Client: The target is a DUF2750 domain-containing protein, with this sequence: MSTVEIEVANFYREVAQTQTIWSIKDDVGFPAPIGGKGKRAMPFWSSKARAAEEIANVPSFKGFEPVAIAWDVFTQQMLPGMERDGLLAGVNWSSITAVSVDVTPSELKASVEQAVQQ

The starting minibinder is: MDKERFDKFKKLLMEEYNIKDEEEAERKAKRFYERLVAEKGAEEVKKMSAEDLVEKYKEMTADF

Predicted complex (target, then binder):
């Protein structure tokens, strides 16, 4: 398996195990950078350490702080807003290992829930 | 940086987001300006109008 495939699989497994998804936030809100034409994505990580590492390595993330989001809060409160606004979800983005996978919020939810069943 | 441009950016944000607290607006405008400089570089950001800054603020952030 490639590094990307491993990290995406780790994302779903770890979120399922911990029932926690991580993002980053500042006084303004969550970052939604445009990766590729016309596609805004909010970044998510399966651990605090991964989020903190990406903050440390990406200059435009300086000043953001990791934020823990309970899985039920993500699915019930954030996911509907992300779908309404047409936002994708970044999955364990890493500038170090070149992980840059984006999925729809519904795909993210389905994949984590499948991992819960395993 | 340019005080007049920054003050206009802050005021436009207050109008756009219905922010009544000037200290909140200043904090958000300063934070976003720092982020934008880190991403695009100071020379690029210096060329942007207050209106351009508001559009980038809307484009680059999500809040629920």
């Amino acid at each position: 398996m490639s590094t990307v495939e491993i990290e995406v699989a780790n994302f779903y497994r770890e979120v399922a195990q911990t029932q926690t998804i991580w993002s980053i936030k500042d006084d303004v809100g969550f970052p939604a950078p445009i990766g590729g034409k016309g596609k805004r994505a909010m970044p998510f990580w399966s651990s605090k350490a991964r989020a903190a590492e990406e903050i440390a390595n990406v200059p435009s993330f300086k000043g953001f702080e990791p934020v823990a989001i309970a899985w039920d809060v993500f699915t019930q409160q954030m996911l509907p807003g992300m779908e309404r606004d047409g936002l994708l979800a970044g999955v364990n983005w890493s500038s170090i290992t070149a992980v840059s996978v984006d999925v729809t919020p519904s795909e993210l939810k389905a994949s984590v829930e499948q991992a819960v069943q395993q | 940086m340019d005080k007049e441009r920054f003050d206009k950016f802050k005021k436009l944000l207050m109008e756009e987001y219905n922010i009544k607290d000037e200290e909140e607006a200043e904090r958000k405008a300063k934070r976003f300006y720092e982020r934008l400089v880190a991403e695009k570089g100071a020379e690029e950001v210096k060329k942007m109008s207050a209106e351009d800054l508001v559009e980038k603020y809307k484009e680059m952030t999500a809040d629920f």

Consultant: All structures and binding outcomes here come from computer predictions rather than measurements.

Client: Would a candidate with the binder mutations Ala38 to Pro and Glu59 to Asp bind better or worse than the starting design?

Consultant: Neither; it is predicted to be about the same, so the start remains the current lead. Position 38 loses a marginal contact with target Pro59 and Ser60. The shorter Asp59 no longer reaches target Ile34 but keeps the backbone hydrogen bond to target Arg40. Gains and losses elsewhere may cancel out.

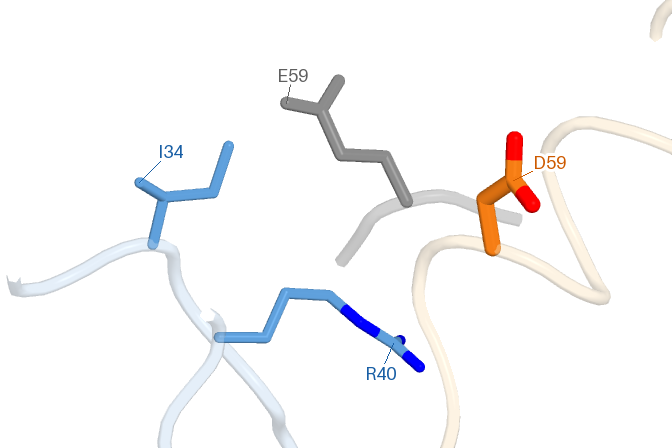
Glu59 to Asp beside target Ile34 and Arg40, with the old side chain gray, the new one orange and target residues blue. Each close-up shows one of several predicted models, with close polar atoms joined by dashes; some don't hold up in repeat predictions, and the text doesn't count them.

Client: Is it correct that Lys28 to Glu with Phe64 to Tyr outperforms the current lead?

Consultant: No, it is predicted to underperform badly, with no reliable bound arrangement. Binder Lys28 lies against target Asp27 and Val28, where glutamate could be repelled. Binder Phe64 nestles among target Phe30, Met42, Met78, Gly81, Met82 and Leu87, a greasy pocket that may not welcome a hydroxyl.

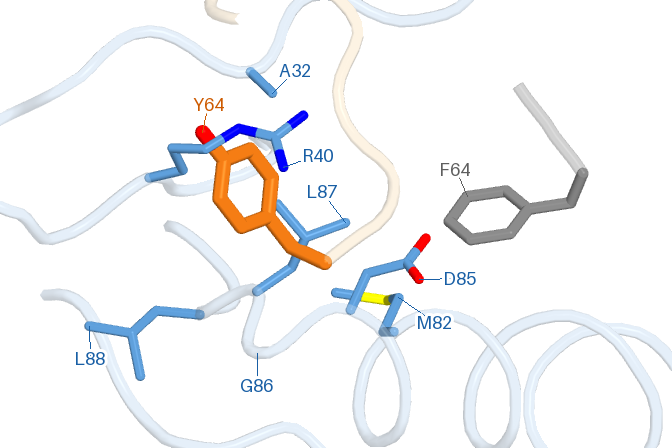
Phe64 to Tyr, overlaid on the earlier pose, near target Met82, Asp85 and Leu87.

Client: What's the verdict on Lys28 to Arg with Arg31 to Lys?

Consultant: Unfavorable: much weaker predicted binding, and no dependable pose. Both charges survive, so shape probably matters. Binder Arg31 forms a salt bridge with target Asp26, hydrogen-bonds to the target's Lys62 backbone and rests against its Val28 and Gly63. Lysine lacks arginine's broad, flat group for bridging several partners.

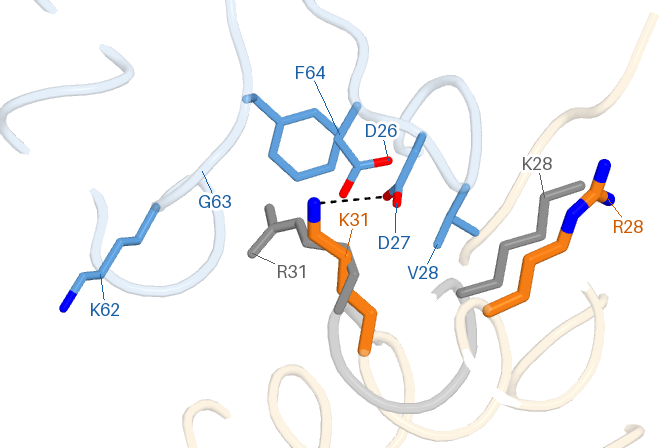
Lys28 to Arg and Arg31 to Lys near target Asp26, Asp27 and Lys62.

Client: Is binding better after Arg27 to Glu and Arg35 to Ala, or not?

Consultant: It is predicted to be far worse, and the placement becomes uncertain. The binder's Arg27 pairs with target Asp27, so glutamate puts like charges together. Alanine is also probably too short to replace Arg35 against target Pro31 and Phe64.

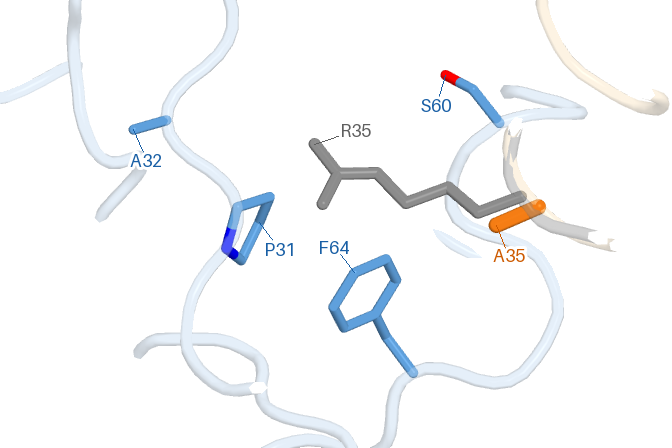
Arg35 to Ala, overlaid on the earlier pose, near target Pro31 and Phe64.

Client: Would Tyr57 to Phe with Lys58 to Glu bind better or worse than the current lead?

Consultant: Worse, by prediction, with no trustworthy pose. In the binder's fourth helix, Tyr57 leans on target Val28 and Lys58 only grazes target Arg40. Phenylalanine keeps the ring and glutamate might suit an arginine, so these contacts don't explain the loss.

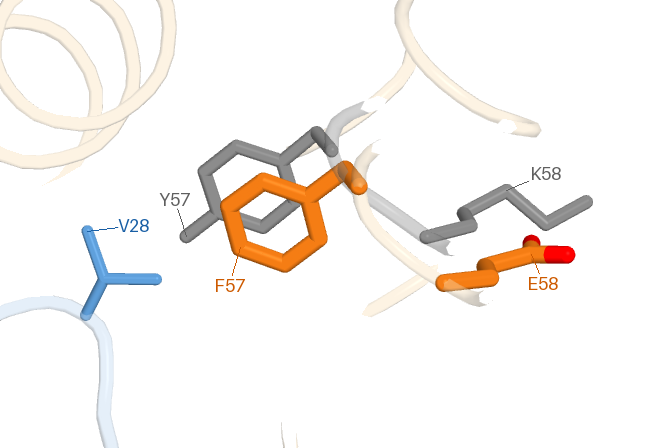
Tyr57 to Phe and Lys58 to Glu, with target Val28.

Client: Does Arg31 to Tyr with Ala62 to Gln outperform the current lead?

Consultant: No, it falls far short in the prediction and finds no clear position. Tyrosine cannot form the salt bridge to target Asp26. Binder Ala62 sits against target Met42 while making a backbone hydrogen bond with target Phe30, and glutamine may crowd that close approach.

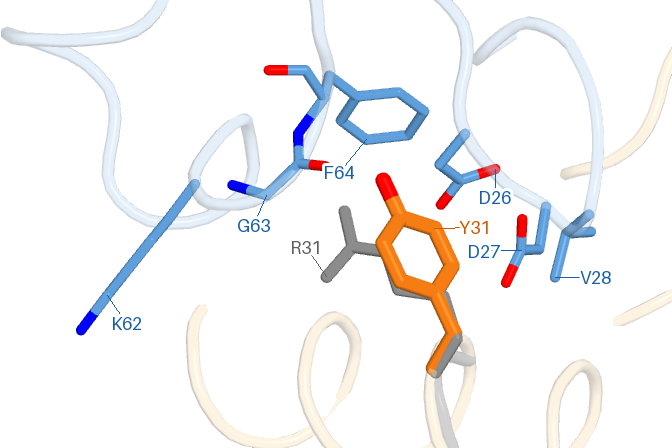
Arg31 to Tyr, overlaid on the earlier pose, near target Asp26, Val28 and Lys62.

Client: What's the verdict on Arg31 to Thr with Lys58 to Ala?

Consultant: Unfavorable: modelled binding is much weaker, with no settled pose. Threonine is short and uncharged, unlikely to span target Asp26 and Lys62. Binder Lys58 hardly meets the target, which makes the lost arginine the likelier cause.

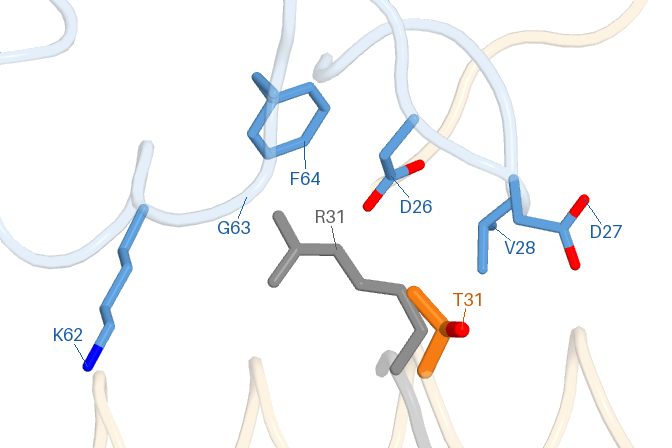
Arg31 to Thr near target Asp26, Val28 and Lys62.

Client: Is binding better after Arg31 to Lys and Phe64 to Tyr?

Consultant: No, it is expected to be worse, again without a reliable pose. Lysine may weaken the links to target Asp26 and Lys62, while tyrosine brings a polar group to the methionine-lined pocket. Neither mutation appears alone, so their shares are unknown.

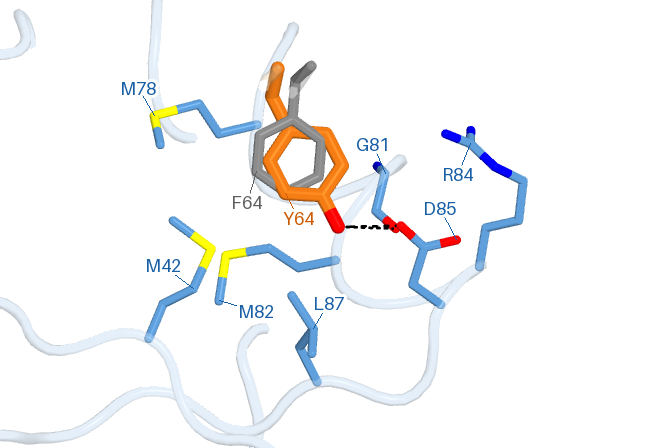
Phe64 to Tyr near target Met42, Met78, Met82 and Leu87.

Client: Would Arg31 to Leu with Asp63 to Tyr bind better or worse?

Consultant: Far worse than the current lead, the predictions say, and its placement is unclear. Leucine could touch target Val28 but offers nothing to target Asp26 or the Lys62 backbone. Binder Asp63 only brushes target Val28, so the effect of a ring there is hard to judge.

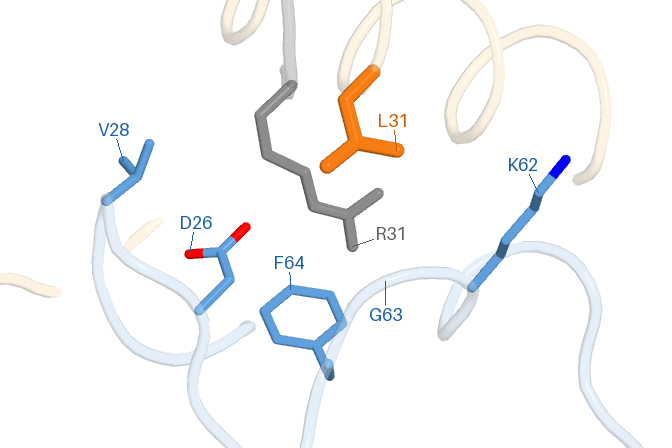
Arg31 to Leu near target Asp26, Val28 and Lys62.

Client: Is it correct that Arg31 to Leu with Ala62 to Leu beats the current lead?

Consultant: No, it is predicted to do much worse, with no convincing pose. The arginine's polar links are again impossible, and Leu62 may be too bulky beside target Met42. Every Arg31 replacement so far loses, though always alongside another mutation.

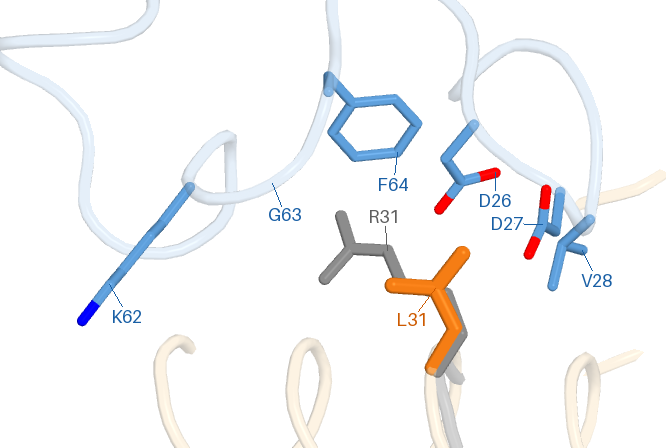
Arg31 to Leu, overlaid on the earlier pose, near target Asp26, Lys62 and Gly63.

Client: What's the verdict on Phe32 to Tyr with Met60 to Thr?

Consultant: Favorable: stronger predicted binding, making this the current lead. Binder Tyr32 rests against target Val28, which phenylalanine scarcely reached, and Thr60 keeps the backbone hydrogen bond with target Ala32. Binder Arg35 leaves target Pro31 and gains a salt bridge to the target's Asp26, contact with its Val28 and a hydrogen bond to its Gly29 backbone. That firmer hold on the loop may explain the gain, but neither mutation can be credited alone.

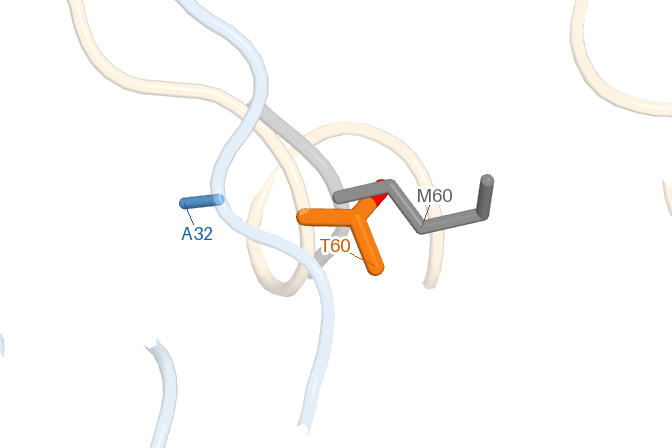
Met60 to Thr beside target Ala32.

Client: Is binding better after Arg35 to Leu and Thr61 to Trp, or not?

Consultant: It is computed to be far worse, with no dependable pose. Leucine cannot reproduce Arg35's bonds to target Asp26 and Gly29. Binder Thr61 lies against target Val28, where tryptophan may be too large.

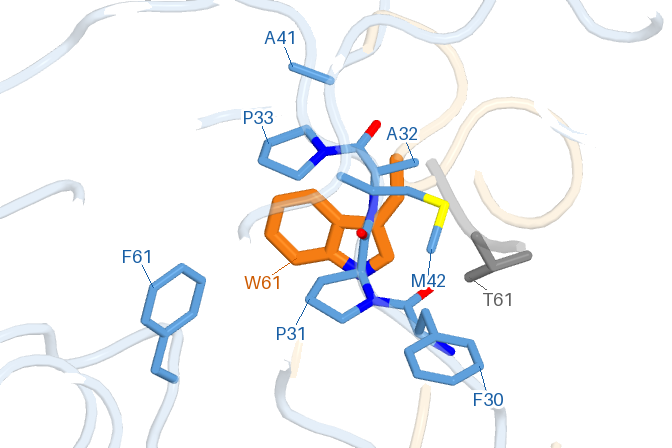
Thr61 to Trp, overlaid on the earlier pose, near target Phe30, Pro31 and Met42.

Client: Would Tyr32 to Leu with Asp63 to Leu bind better or worse than the current lead?

Consultant: Worse, as modelled. Binder Leu32 still touches target Val28. Leu63 trades the aspartate's salt bridge with target Lys25 for contact with target Met42, Gly81, Met82 and Leu87, while binder Glu59 loses target Ile34. Leu63 may be competing for the pocket that binder Phe64 already fills.

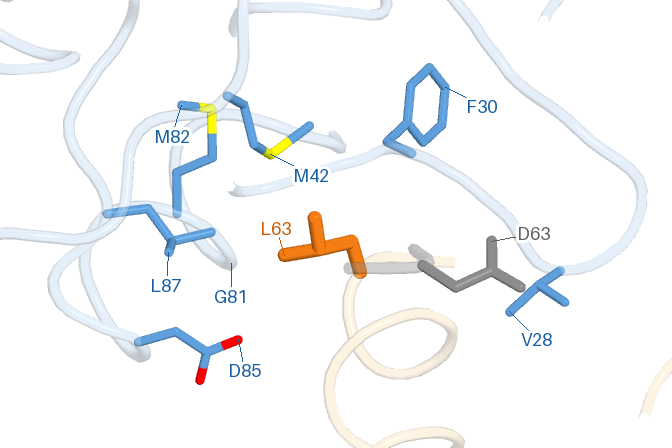
Asp63 to Leu near target Met42, Gly81, Met82 and Leu87.

Client: Does Glu39 to Ser with Asp63 to Asn outperform the current lead?

Consultant: Yes, in the prediction it does, and it becomes the current lead. Binder position 39 only skims target Ser60 either way. Asn63 gives up the salt bridge with target Lys25 and hydrogen-bonds to the target's Val28 backbone. That new bond may help, as may shedding negative charge near the target's acidic loop.

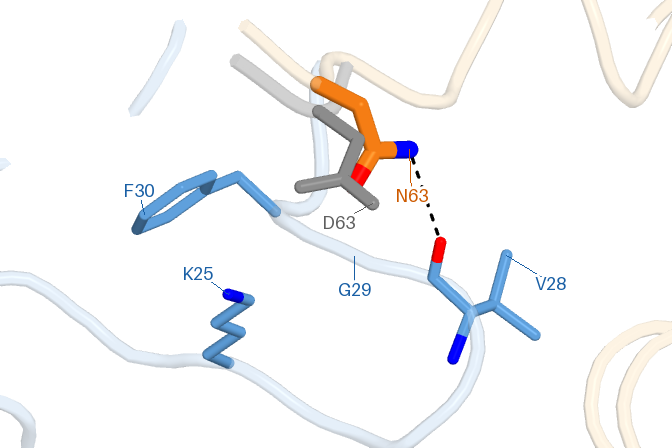
Asp63 to Asn near target Lys25, Val28 and Gly29.

Client: What's the verdict on Tyr17 to Glu with Asp52 to Glu?

Consultant: Unfavorable: weaker predicted binding. Neither binder position, in the first and fourth helices, touches the target consistently before or after, so the contacts give no explanation.

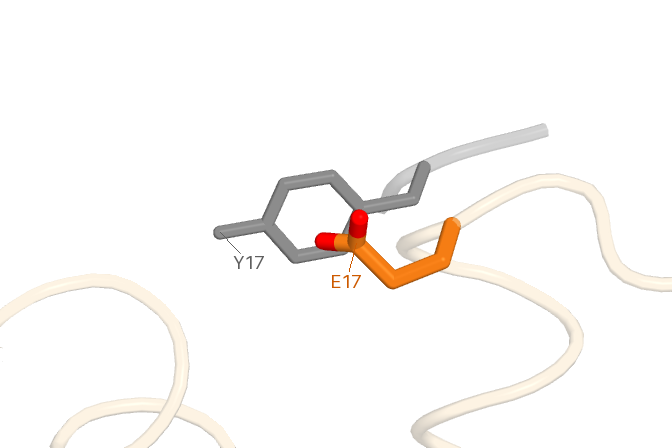
Tyr17 to Glu, with no target residue close enough to draw.

Client: Is binding better after Tyr17 to Glu and Lys40 to Leu?

Consultant: No, it is predicted to be worse. Binder Lys40, in the second helix, also lacks any lasting target contact, as does its replacement. An effect on the binder's own fold is possible but speculative.

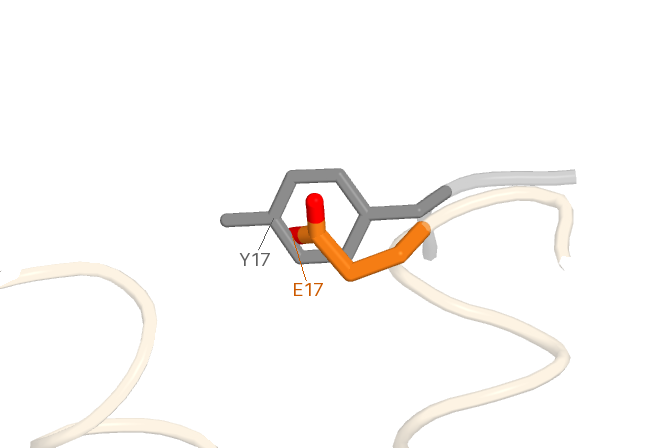
Tyr17 to Glu, with no target residue within drawing range.

Client: Would Tyr17 to Glu with Tyr57 to Ala bind better or worse?

Consultant: Better, by prediction, so both enter the current lead. Binder Ala57 gives up the ring's contact with target Val28, and binder Thr61 now meets target Gly29. Removing bulk may let the binder's tail settle closer. Glu17 stays off the interface and also appears in two losing candidates, which points toward Ala57 without isolating it.

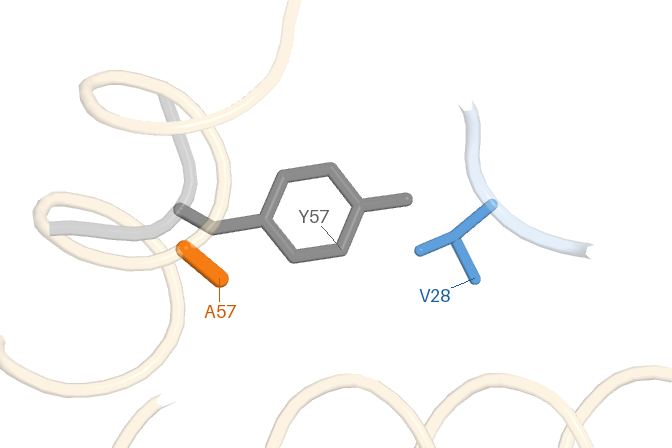
Tyr57 to Ala beside target Val28.

Client: Is it correct that Arg35 to Tyr with Ser39 to Met outperforms the current lead?

Consultant: No, it is predicted to underperform by a wide margin. Binder Tyr35 lies against target Pro31, Ser60 and Phe64 but loses the bonds to target Asp26 and Gly29. Met39 still only skims target Ser60. The binder's Lys28 also loses target Val28, and its Thr61 loses target Gly29. Ring packing seems a poor substitute for arginine's polar grip.

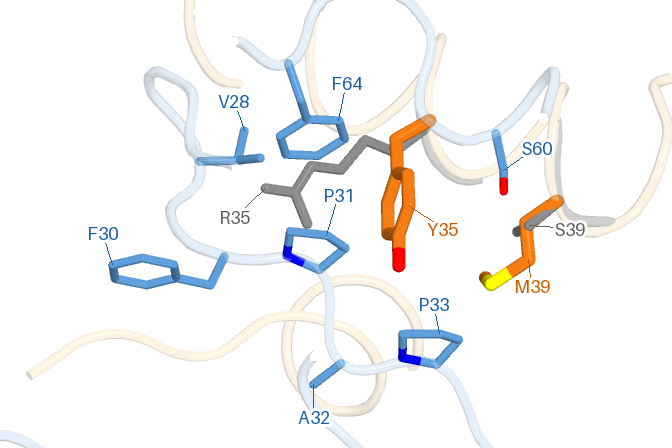
Arg35 to Tyr and Ser39 to Met near target Pro31, Ser60 and Phe64.

Client: Which design is best overall?

Consultant: The one carrying Tyr17 to Glu, Phe32 to Tyr, Glu39 to Ser, Tyr57 to Ala, Met60 to Thr and Asp63 to Asn. It is predicted to bind far better than the start, with a confidently modelled interface. Its sequence is: MDKERFDKFKKLLMEEENIKDEEEAERKAKRYYERLVASKGAEEVKKMSAEDLVEKAKETTANF

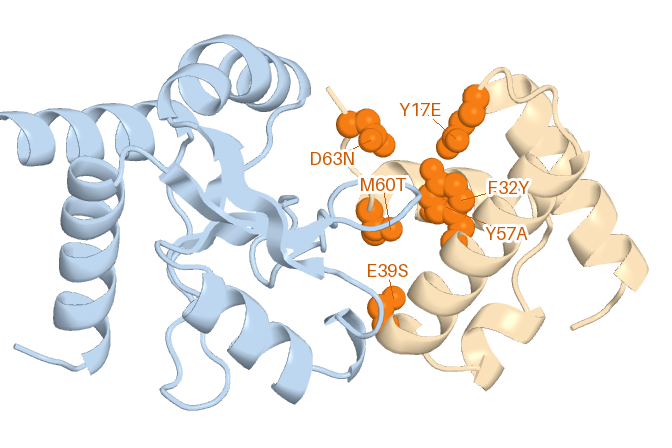
The final complex, with the target pale blue, the binder pale orange and side chains that differ from the start as orange spheres.

Client: What does this target want from a binder?

Consultant: The predictions favor a positively charged second helix facing the target's acidic loop. Binder Arg31 and Arg35 pair with target Asp26 and bond to nearby backbone, Arg27 pairs with target Asp27, and Lys28 and Tyr32 cover target Val28.

They also favor a close-fitting tail. Binder Glu59, Thr60, Ala62 and Asn63 hydrogen-bond to the target's backbone, and Phe64 fills its hydrophobic pocket around Phe30, Met42, Met78, Met82 and Leu87. Small side chains seem to suit binder positions 57, 61 and 62, and a neutral polar one suits 63.

The predictions argue against replacing Arg31 or Arg35, acids at 27 or 28, bulk at 61 to 63, and a hydroxyl on the ring at 64. Since the mutations come in pairs, each single-position preference remains an inference.